Edits to a nanobody designed against a Bacillaceae minor capsid protein

The target was a minor capsid protein from Bacillaceae, possibly a single domain of it.

Target sequence: MDFFDRLIDWIEANHDLFTFIEKSRMSNEGPAIAIRQTPQPPGERFLNGSKVQLFGFQLLVRHSNRVLAMETLDSLYNALDGQKGRDKEGNFIIPSSNNSFYLLKIEGYTSPNYVDTNDRGEELYTAMFVAELYIKKEVEV

Starting nanobody (VHH), numbered sequentially along the chain: QVQLQESGGGLVQAGGSLRLSCAASGNIISNDNNGWYRQAPGKEREFVAAIRRTGSTKYADSVKGRFTISRDNAKNTVYLQMNSLKPEDTAVYYCASLYNGYWGQGTQVTVSS

Backbone model:
């Protein structure tokens, strides 16, 4: 299932960020934006073998300019919270490149909040989200 | 262990050119977003240029039109062509493999006026 990579591609295509998104691991120092998968509650399964799978993820933003860090995360949070999987023309906003999922929606789970300041004076902010993915029984990731 | 090794840095006069190379010891370039970052003394590391897994590129405003990022998947190498260099481009330049989380040790670029 390629949702995580397609999500990163969509975020970067729709936002003018101060850096590129780092996947799963955040670099140890310097301005950074990272995204990582979080634990998921159970999804739903249907009799035809299809399911709704929950995909939890966390955005992390670090910068010494706290206003920039928080504004970046606020912008991403507002764009993702309540995002429907289809646009008004009915097209998927985050299409799978291998037909392994359909995005139903994304919702905010934890609003943007301060986490920590490192020894370099760089502040870290985070928000958490849950995406609902429809998985057909014949597609695997 | 997978390593990224930058090369091609040095001293150059303003208006000159340098080509930086970033060679990976493992096959990690072709399926990742690869980037160049720089850090001047006393400043935060800043984004310079990136080439996405898909081949599309992005540049910081300060280098647009002067720098070009490229990738050779067969050689497992990412390049940064730097033209029309300015004293404010003086920094240590780092390459990165962002999905895999690897960073090089950096190469010094010094642009004299």
């Amino acid at each position: 299932m390629d949702f995580f990579d397609r999500l990163i591609d969509w975020i970067e295509a729709n936002h003018d960020l101060f850096t590129f998104i780092e996947k799963s691991r955040m670099s140890n120092e310097g301005p950074a934006i990272a995204i990582r998968q979080t634990p998921q509650p159970p999804g739903e399964r249907f009799l035809n073998g299809s399911k709704v799978q929950l995909f939890g993820f966390q955005l992390l933003v670090r910068h010494s300019n706290r206003v920039l860090a928080m504004e970046t995360l606020d912008s991403l949070y507002n764009a993702l919270d309540g995002q429907k999987g289809r646009d008004k023309e009915g097209n998927f906003i985050i299409p799978s490149s291998n037909n392994s999922f359909y995005l139903l929606k994304i919702e905010g789970y934890t609003s943007p909040n301060y986490v920590d300041t490192n020894d370099r004076g760089e502040e870290l902010y985070t928000a958490m989200f849950v995406a609902e993915l429809y998985i057909k029984k014949e597609v695997e990731v | 262990q997978v390593q990224l090794q930058e090369s091609g840095g040095g001293l150059v006069q303003a208006g000159g050119s340098l080509r930086l190379s970033c060679a990976a010891s493992g096959n990690i370039i072709s399926n990742d977003n690869n980037g160049w970052y720089r850090q001047a003394p006393g400043k935060e590391r800043e984004f310079v240029a990136a080439i996405r897994r898909t081949g599309s590129t992005k540049y910081a405003d300060s280098v647009k039109g002067r720098f070009t990022i490229s990738r050779d998947n067969a050689k497992n190498t990412v390049y940064l062509q730097m033209n029309s260099l300015k004293p404010e481009d003086t920094a240590v330049y780092y390459c990165a493999s962002l999905y895999n989380g690897y960073w090089g040790q950096g190469t010094q670029v010094t642009v004299s006026s």

All structures and effects on binding were computed, and none was tested experimentally.

The first candidate carried L98V in the binder's CDR3 and ranked far below the starting design, which remained the current lead. L98 had rested against target F20, whereas the valine variant could not be placed reliably on the target. Valine is shorter and branches closer to the backbone, so it may have failed to reach the aromatic ring.

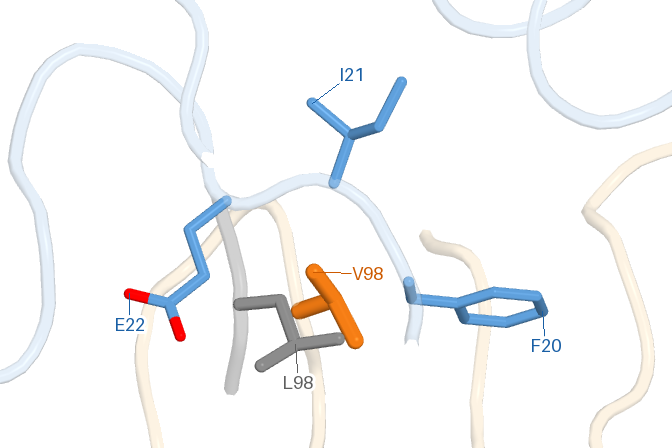
L98V beside target F20, I21 and E22, with the old side chain in gray, the new one in orange and target residues in blue. In every panel, a dashed line is a polar contact in that particular model; the text follows the consensus of the predictions, so the two can differ.

With A50Y in CDR2, computed binding went down sharply. The alanine methyl group had lain against target F20, and the variant had no dependable binding pose. There was probably too little room for a tyrosine ring at this spot.

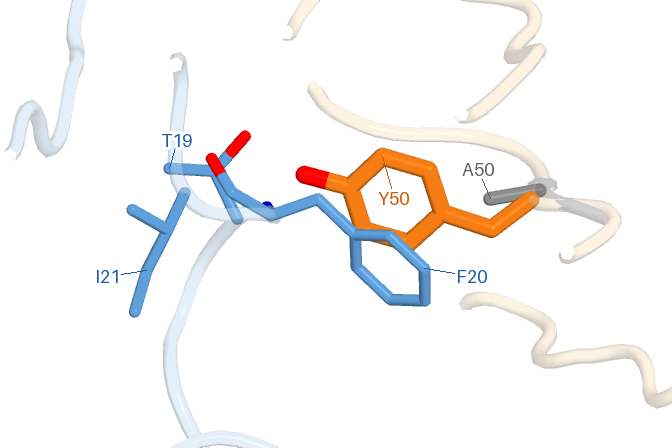
A50Y near target T19, F20 and I21, with the variant laid onto the earlier design's pose.

The CDR3 pair L98S and Y99R ranked lower than the current lead. Binder L98 had contacted target F20, and Y99 had covered target D5, I8 and K23; the contacts of their replacements were uncertain. Trading two largely nonpolar side chains for a small polar one and a charged one may have weakened the packing, but the two effects could not be separated.

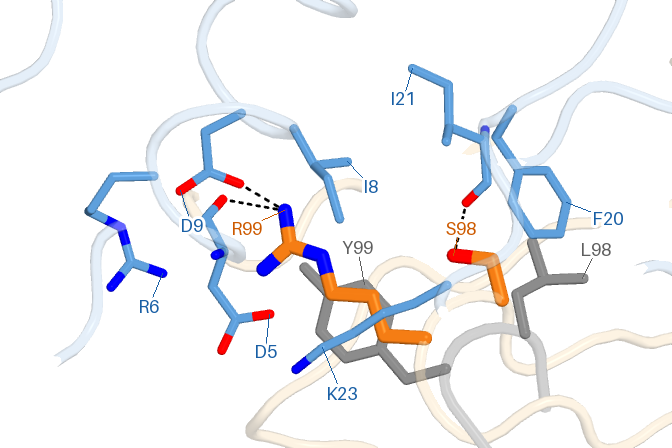
L98S and Y99R with target D5, R6, I8, D9, F20, I21 and K23.

Combining A50P in CDR2 with Y99H in CDR3 was strongly disfavored by the calculation. The original residues had touched target F20 and the target's D5, I8 and K23 patch, respectively, and no convincing complex emerged after the change. Proline could have disturbed the backbone, and histidine offers less surface than tyrosine, so either edit might have been responsible.

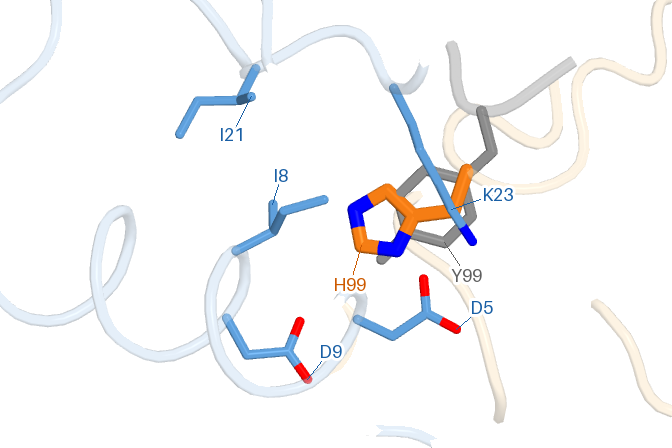
Y99H among target D5, I8, D9, I21 and K23.

L98D together with Y99F was expected to reduce affinity greatly. The variant's position on the target was unresolved. Phenylalanine preserved the ring that had met target D5, I8 and K23, while aspartate put a charge where leucine had met target F20. The cost of burying that charge is a plausible cause, although loss of the tyrosine hydroxyl could also have mattered.

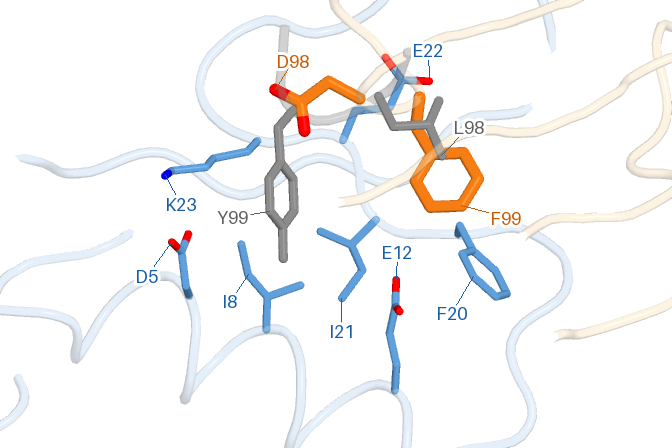
L98D and Y99F, superposed on the earlier design's pose, with target residues including D5, I8, F20 and K23.

The single edit L98I ranked much lower. Isoleucine matches leucine in size and hydrophobicity, yet the pose that held L98 against target F20 was no longer predicted with confidence. Taken with L98V, this suggested that the position tolerated branching next to the backbone poorly.

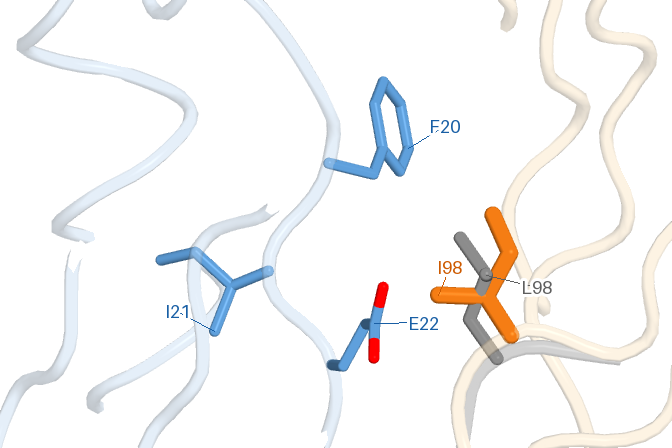
L98I next to target F20, I21 and E22.

Computed binding fell steeply with R53K in CDR2. Binder R53 had formed a salt bridge with target D9 while lying against the similarly charged target R6. The lysine variant gave no trustworthy pose. Lysine presumably kept the repulsion while giving up the flat guanidinium group that helps arginine pack and share hydrogen bonds.

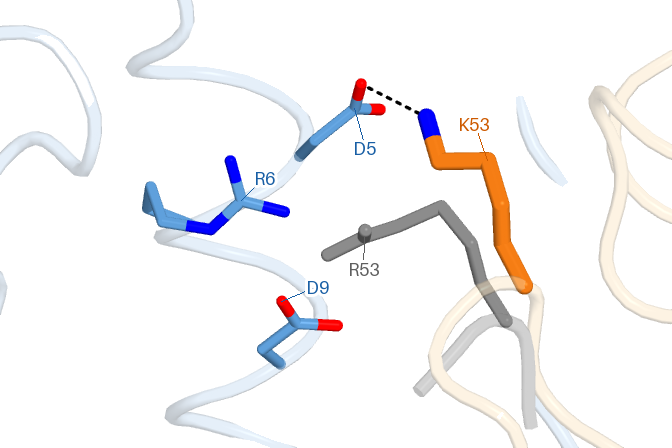
R53K with target D5, R6 and D9.

R53S, at the same position, was expected to hurt binding considerably. Serine removed the positive charge near target R6, but also the means of forming a salt bridge with target D9. Its own contacts could not be established, and it was perhaps too short to engage this target helix.

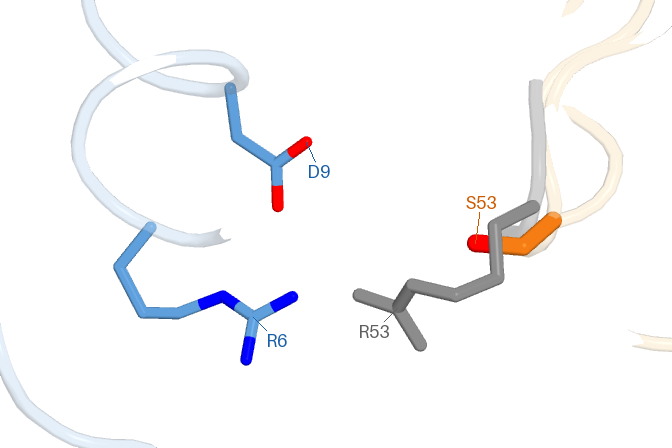
R53S near target R6 and D9, with the variant placed on the earlier design's pose.

A candidate bearing L98Q and Y99I ranked far behind the current lead. It put a polar amide in place of the leucine on target F20 and removed the aromatic ring from target D5, I8 and K23. No reliable binding mode was found. Both patches may have suffered, and neither edit could be singled out.

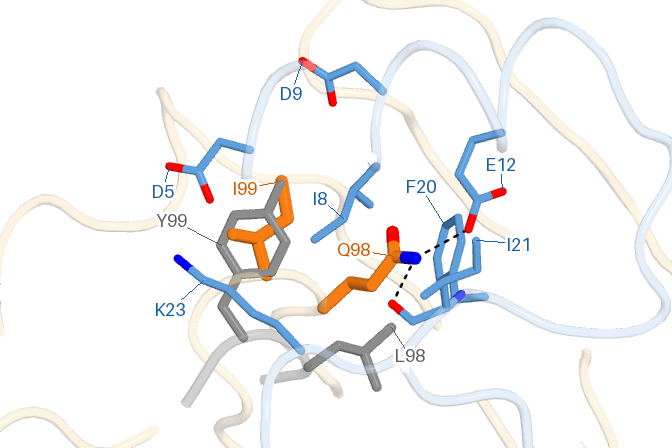
L98Q and Y99I with target residues including D5, I8, F20 and K23.

The calculation heavily disfavored K58Y in CDR2. Binder K58 had formed a salt bridge with target D16, donated a hydrogen bond to the backbone of target L17 and leaned on target F20. Tyrosine cannot supply that charge pairing, which may explain the result, though the variant's pose was too uncertain to show what the ring did.

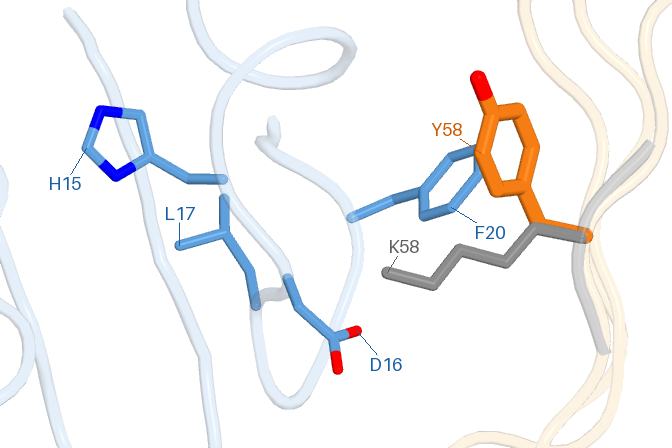
K58Y, overlaid on the earlier design's pose, with target H15, D16, L17 and F20.

R52W in CDR2 brought a large drop in computed binding. The arginine had flanked target F20, and the tryptophan variant lacked a well-defined pose. A rigid indole may have fitted poorly where a flexible, positive side chain had bordered the acidic face of the target helix.

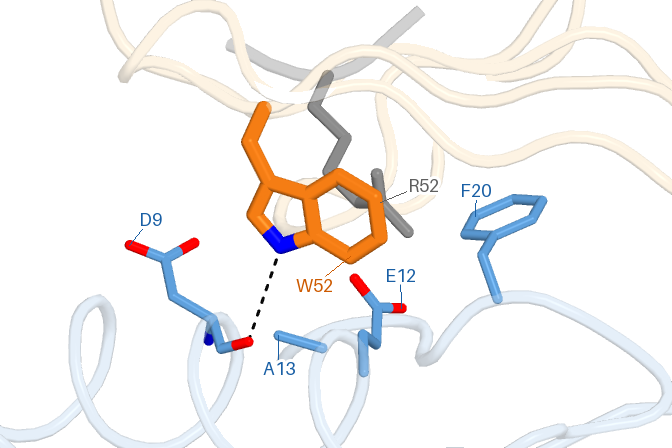
R52W beside target D9, E12, A13 and F20.

R53N was expected to reduce affinity substantially. The arginine's salt bridge to target D9 and packing on target R6 gave way to a complex that could not be modeled with confidence. Being neutral and able to form hydrogen bonds was apparently not sufficient at this position.

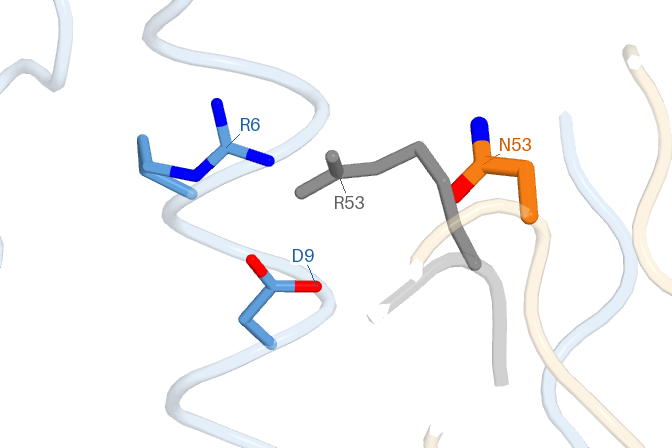
R53N with target R6 and D9.

R53H ranked far higher and became the current lead. Where arginine had paired with target D9 at the price of a like charge beside target R6, histidine formed hydrogen bonds to both and packed against D9. Relief of repulsion could not be the whole explanation, since serine and asparagine had also removed the charge. The mostly neutral imidazole ring probably combined that relief with a suitable shape and reach.

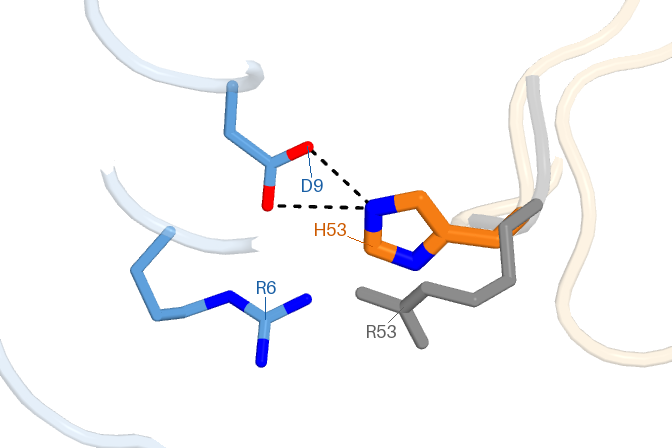
R53H with target R6 and D9.

Adding N33I in CDR1 and Y99S in CDR3 to the R53H design lowered computed binding. Binder N33 had made a hydrogen bond to target E12, whereas I33 lay against target F20 and E22. Y99 had covered target D5, I8 and K23 and, in this lead, bonded to target D9, but S99 only grazed target R25.

The binder also shifted. Its Y37 exchanged a hydrogen bond to target T19 for packing on target P31, and its E44 left target P31 and E122. Binder R45 gained a salt bridge to target E29, and binder R52 a hydrogen bond to the backbone of target I21. These gains may not have offset the missing aromatic ring, although neither edit was tried alone. Neither was kept.

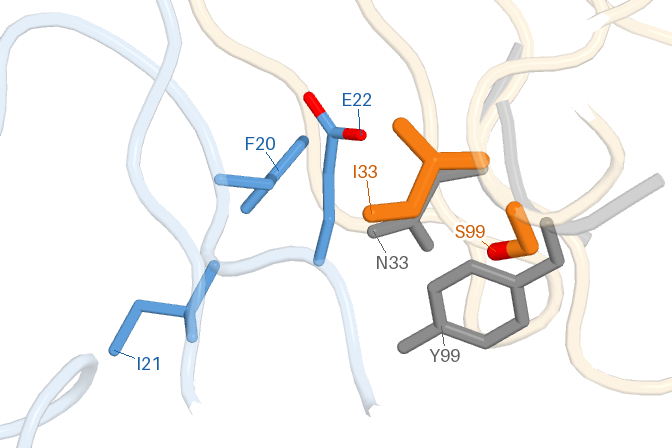
N33I and Y99S with target F20, I21 and E22, the old binder being laid onto the new pose.

A50P, now made alone on the R53H design, was strongly disfavored. Alanine had again sat against target F20, and the proline variant could not be positioned reliably. Proline was thus enough to cause a large predicted loss without Y99H, perhaps because it constrains the backbone and lacks an amide hydrogen.

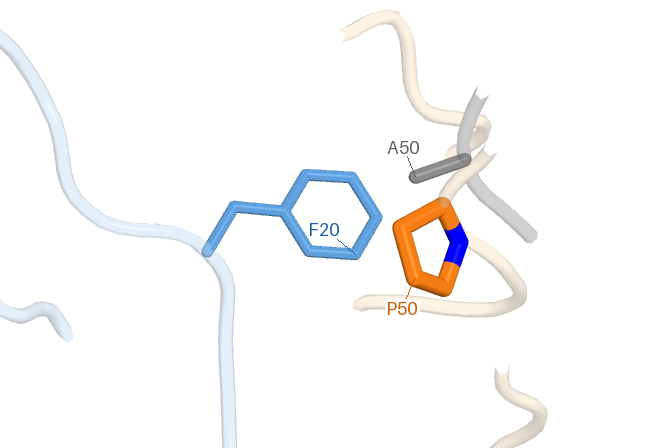
A50P next to target F20.

R52K in CDR2 with Y102E in CDR3 was expected to enhance affinity, and both edits joined R53H in the current lead. Before the change, binder R52 had formed salt bridges with target D9 and E12 and packed against target E12 and F20. K52 kept both bridges and the F20 contact. Y102 had lacked a consistent partner, whereas E102 formed a salt bridge with target R25, which also gained a hydrogen bond to the backbone of binder G101. The new attachment to R25 offered a plausible explanation, but the contribution of each edit was not isolated.

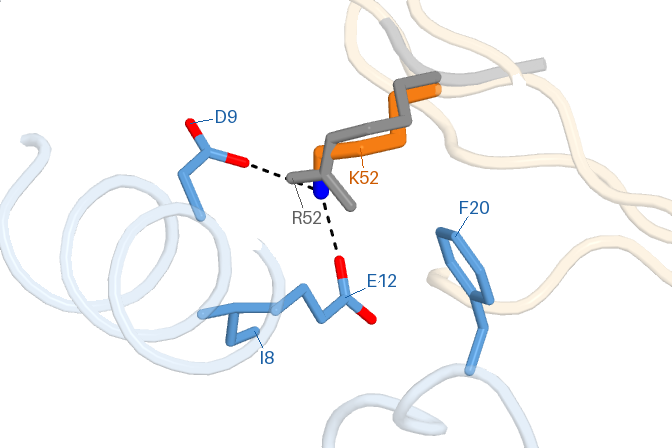
R52K among target I8, D9, E12 and F20.

The reversion H53R ranked far below the current lead, so histidine was retained. Arginine regained its salt bridge with target D9, but gave up histidine's hydrogen bond to target R6 and its packing on D9, and again placed a positive charge near R6. Binder K58 also lost its hydrogen bond to the backbone of target L17. The salt bridge was apparently worth less than a neutral ring suited to both neighbors.

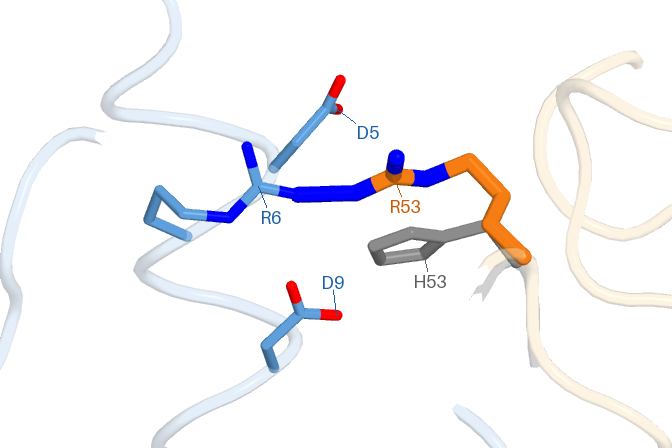
H53R with target D5, R6 and D9.

With Y99W in CDR3, computed binding went up, and the edit was carried forward. Tryptophan contacted the same target residues as tyrosine, namely D5, I8 and K23, while binder K58 lost its hydrogen bond to the backbone of target L17. The contacts alone did not explain the gain. The larger ring may have covered I8 and the aliphatic part of K23 more fully.

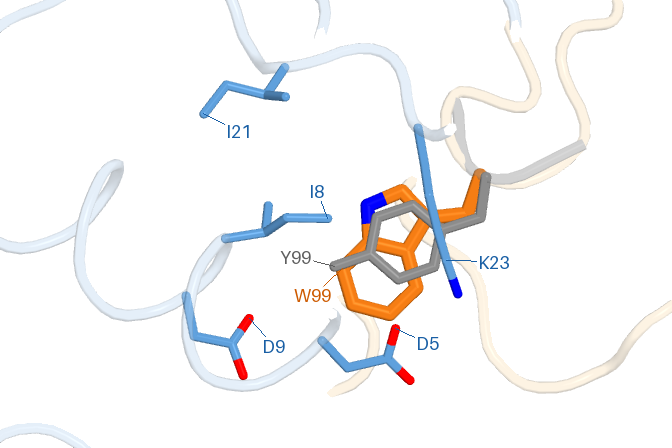
Y99W among target D5, I8, D9, I21 and K23.

The best design overall carried R52K, R53H, Y99W and Y102E. It ranked far above the starting nanobody, and its interface was predicted with confidence.

Final sequence: QVQLQESGGGLVQAGGSLRLSCAASGNIISNDNNGWYRQAPGKEREFVAAIKHTGSTKYADSVKGRFTISRDNAKNTVYLQMNSLKPEDTAVYYCASLWNGEWGQGTQVTVSS

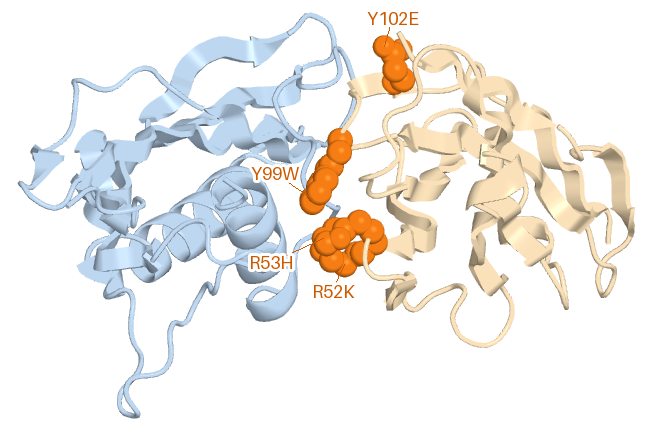
The whole final complex, with the target in pale blue, the binder in pale orange and the side chains that differ from the start as orange spheres.

Taken together, the predictions favored a binder that surrounded target F20 closely, using F47, A50, K52 and K58. Alanine was preferred over tyrosine or proline at binder position 50. Leucine was preferred at 98, where it touched F20 at the start and formed a backbone hydrogen bond with target K23 in the final model. Unedited framework residues extended the interface, with binder Y37 on target T19, E44 on target P31 and S64, R45 on the backbone of target E29, and W103 on target S27.

Around this center, the calculation favored positive side chains at binder position 52, facing target D9 and E12, and at 58, facing target D16. Glutamate at 102, opposite target R25, was favored in combination with K52. Position 53 was best served by histidine, next to the oppositely charged target R6 and D9, and position 99 by a large aromatic ring over target D5, I8 and K23. The predictions argued against bulky aromatics at 50, 52 or 58, proline at 50, valine or isoleucine at 98, and arginine, lysine, serine or asparagine at 53. Polar residues at 98 and smaller or nonaromatic residues at 99 were also disfavored, although that evidence came only from paired edits.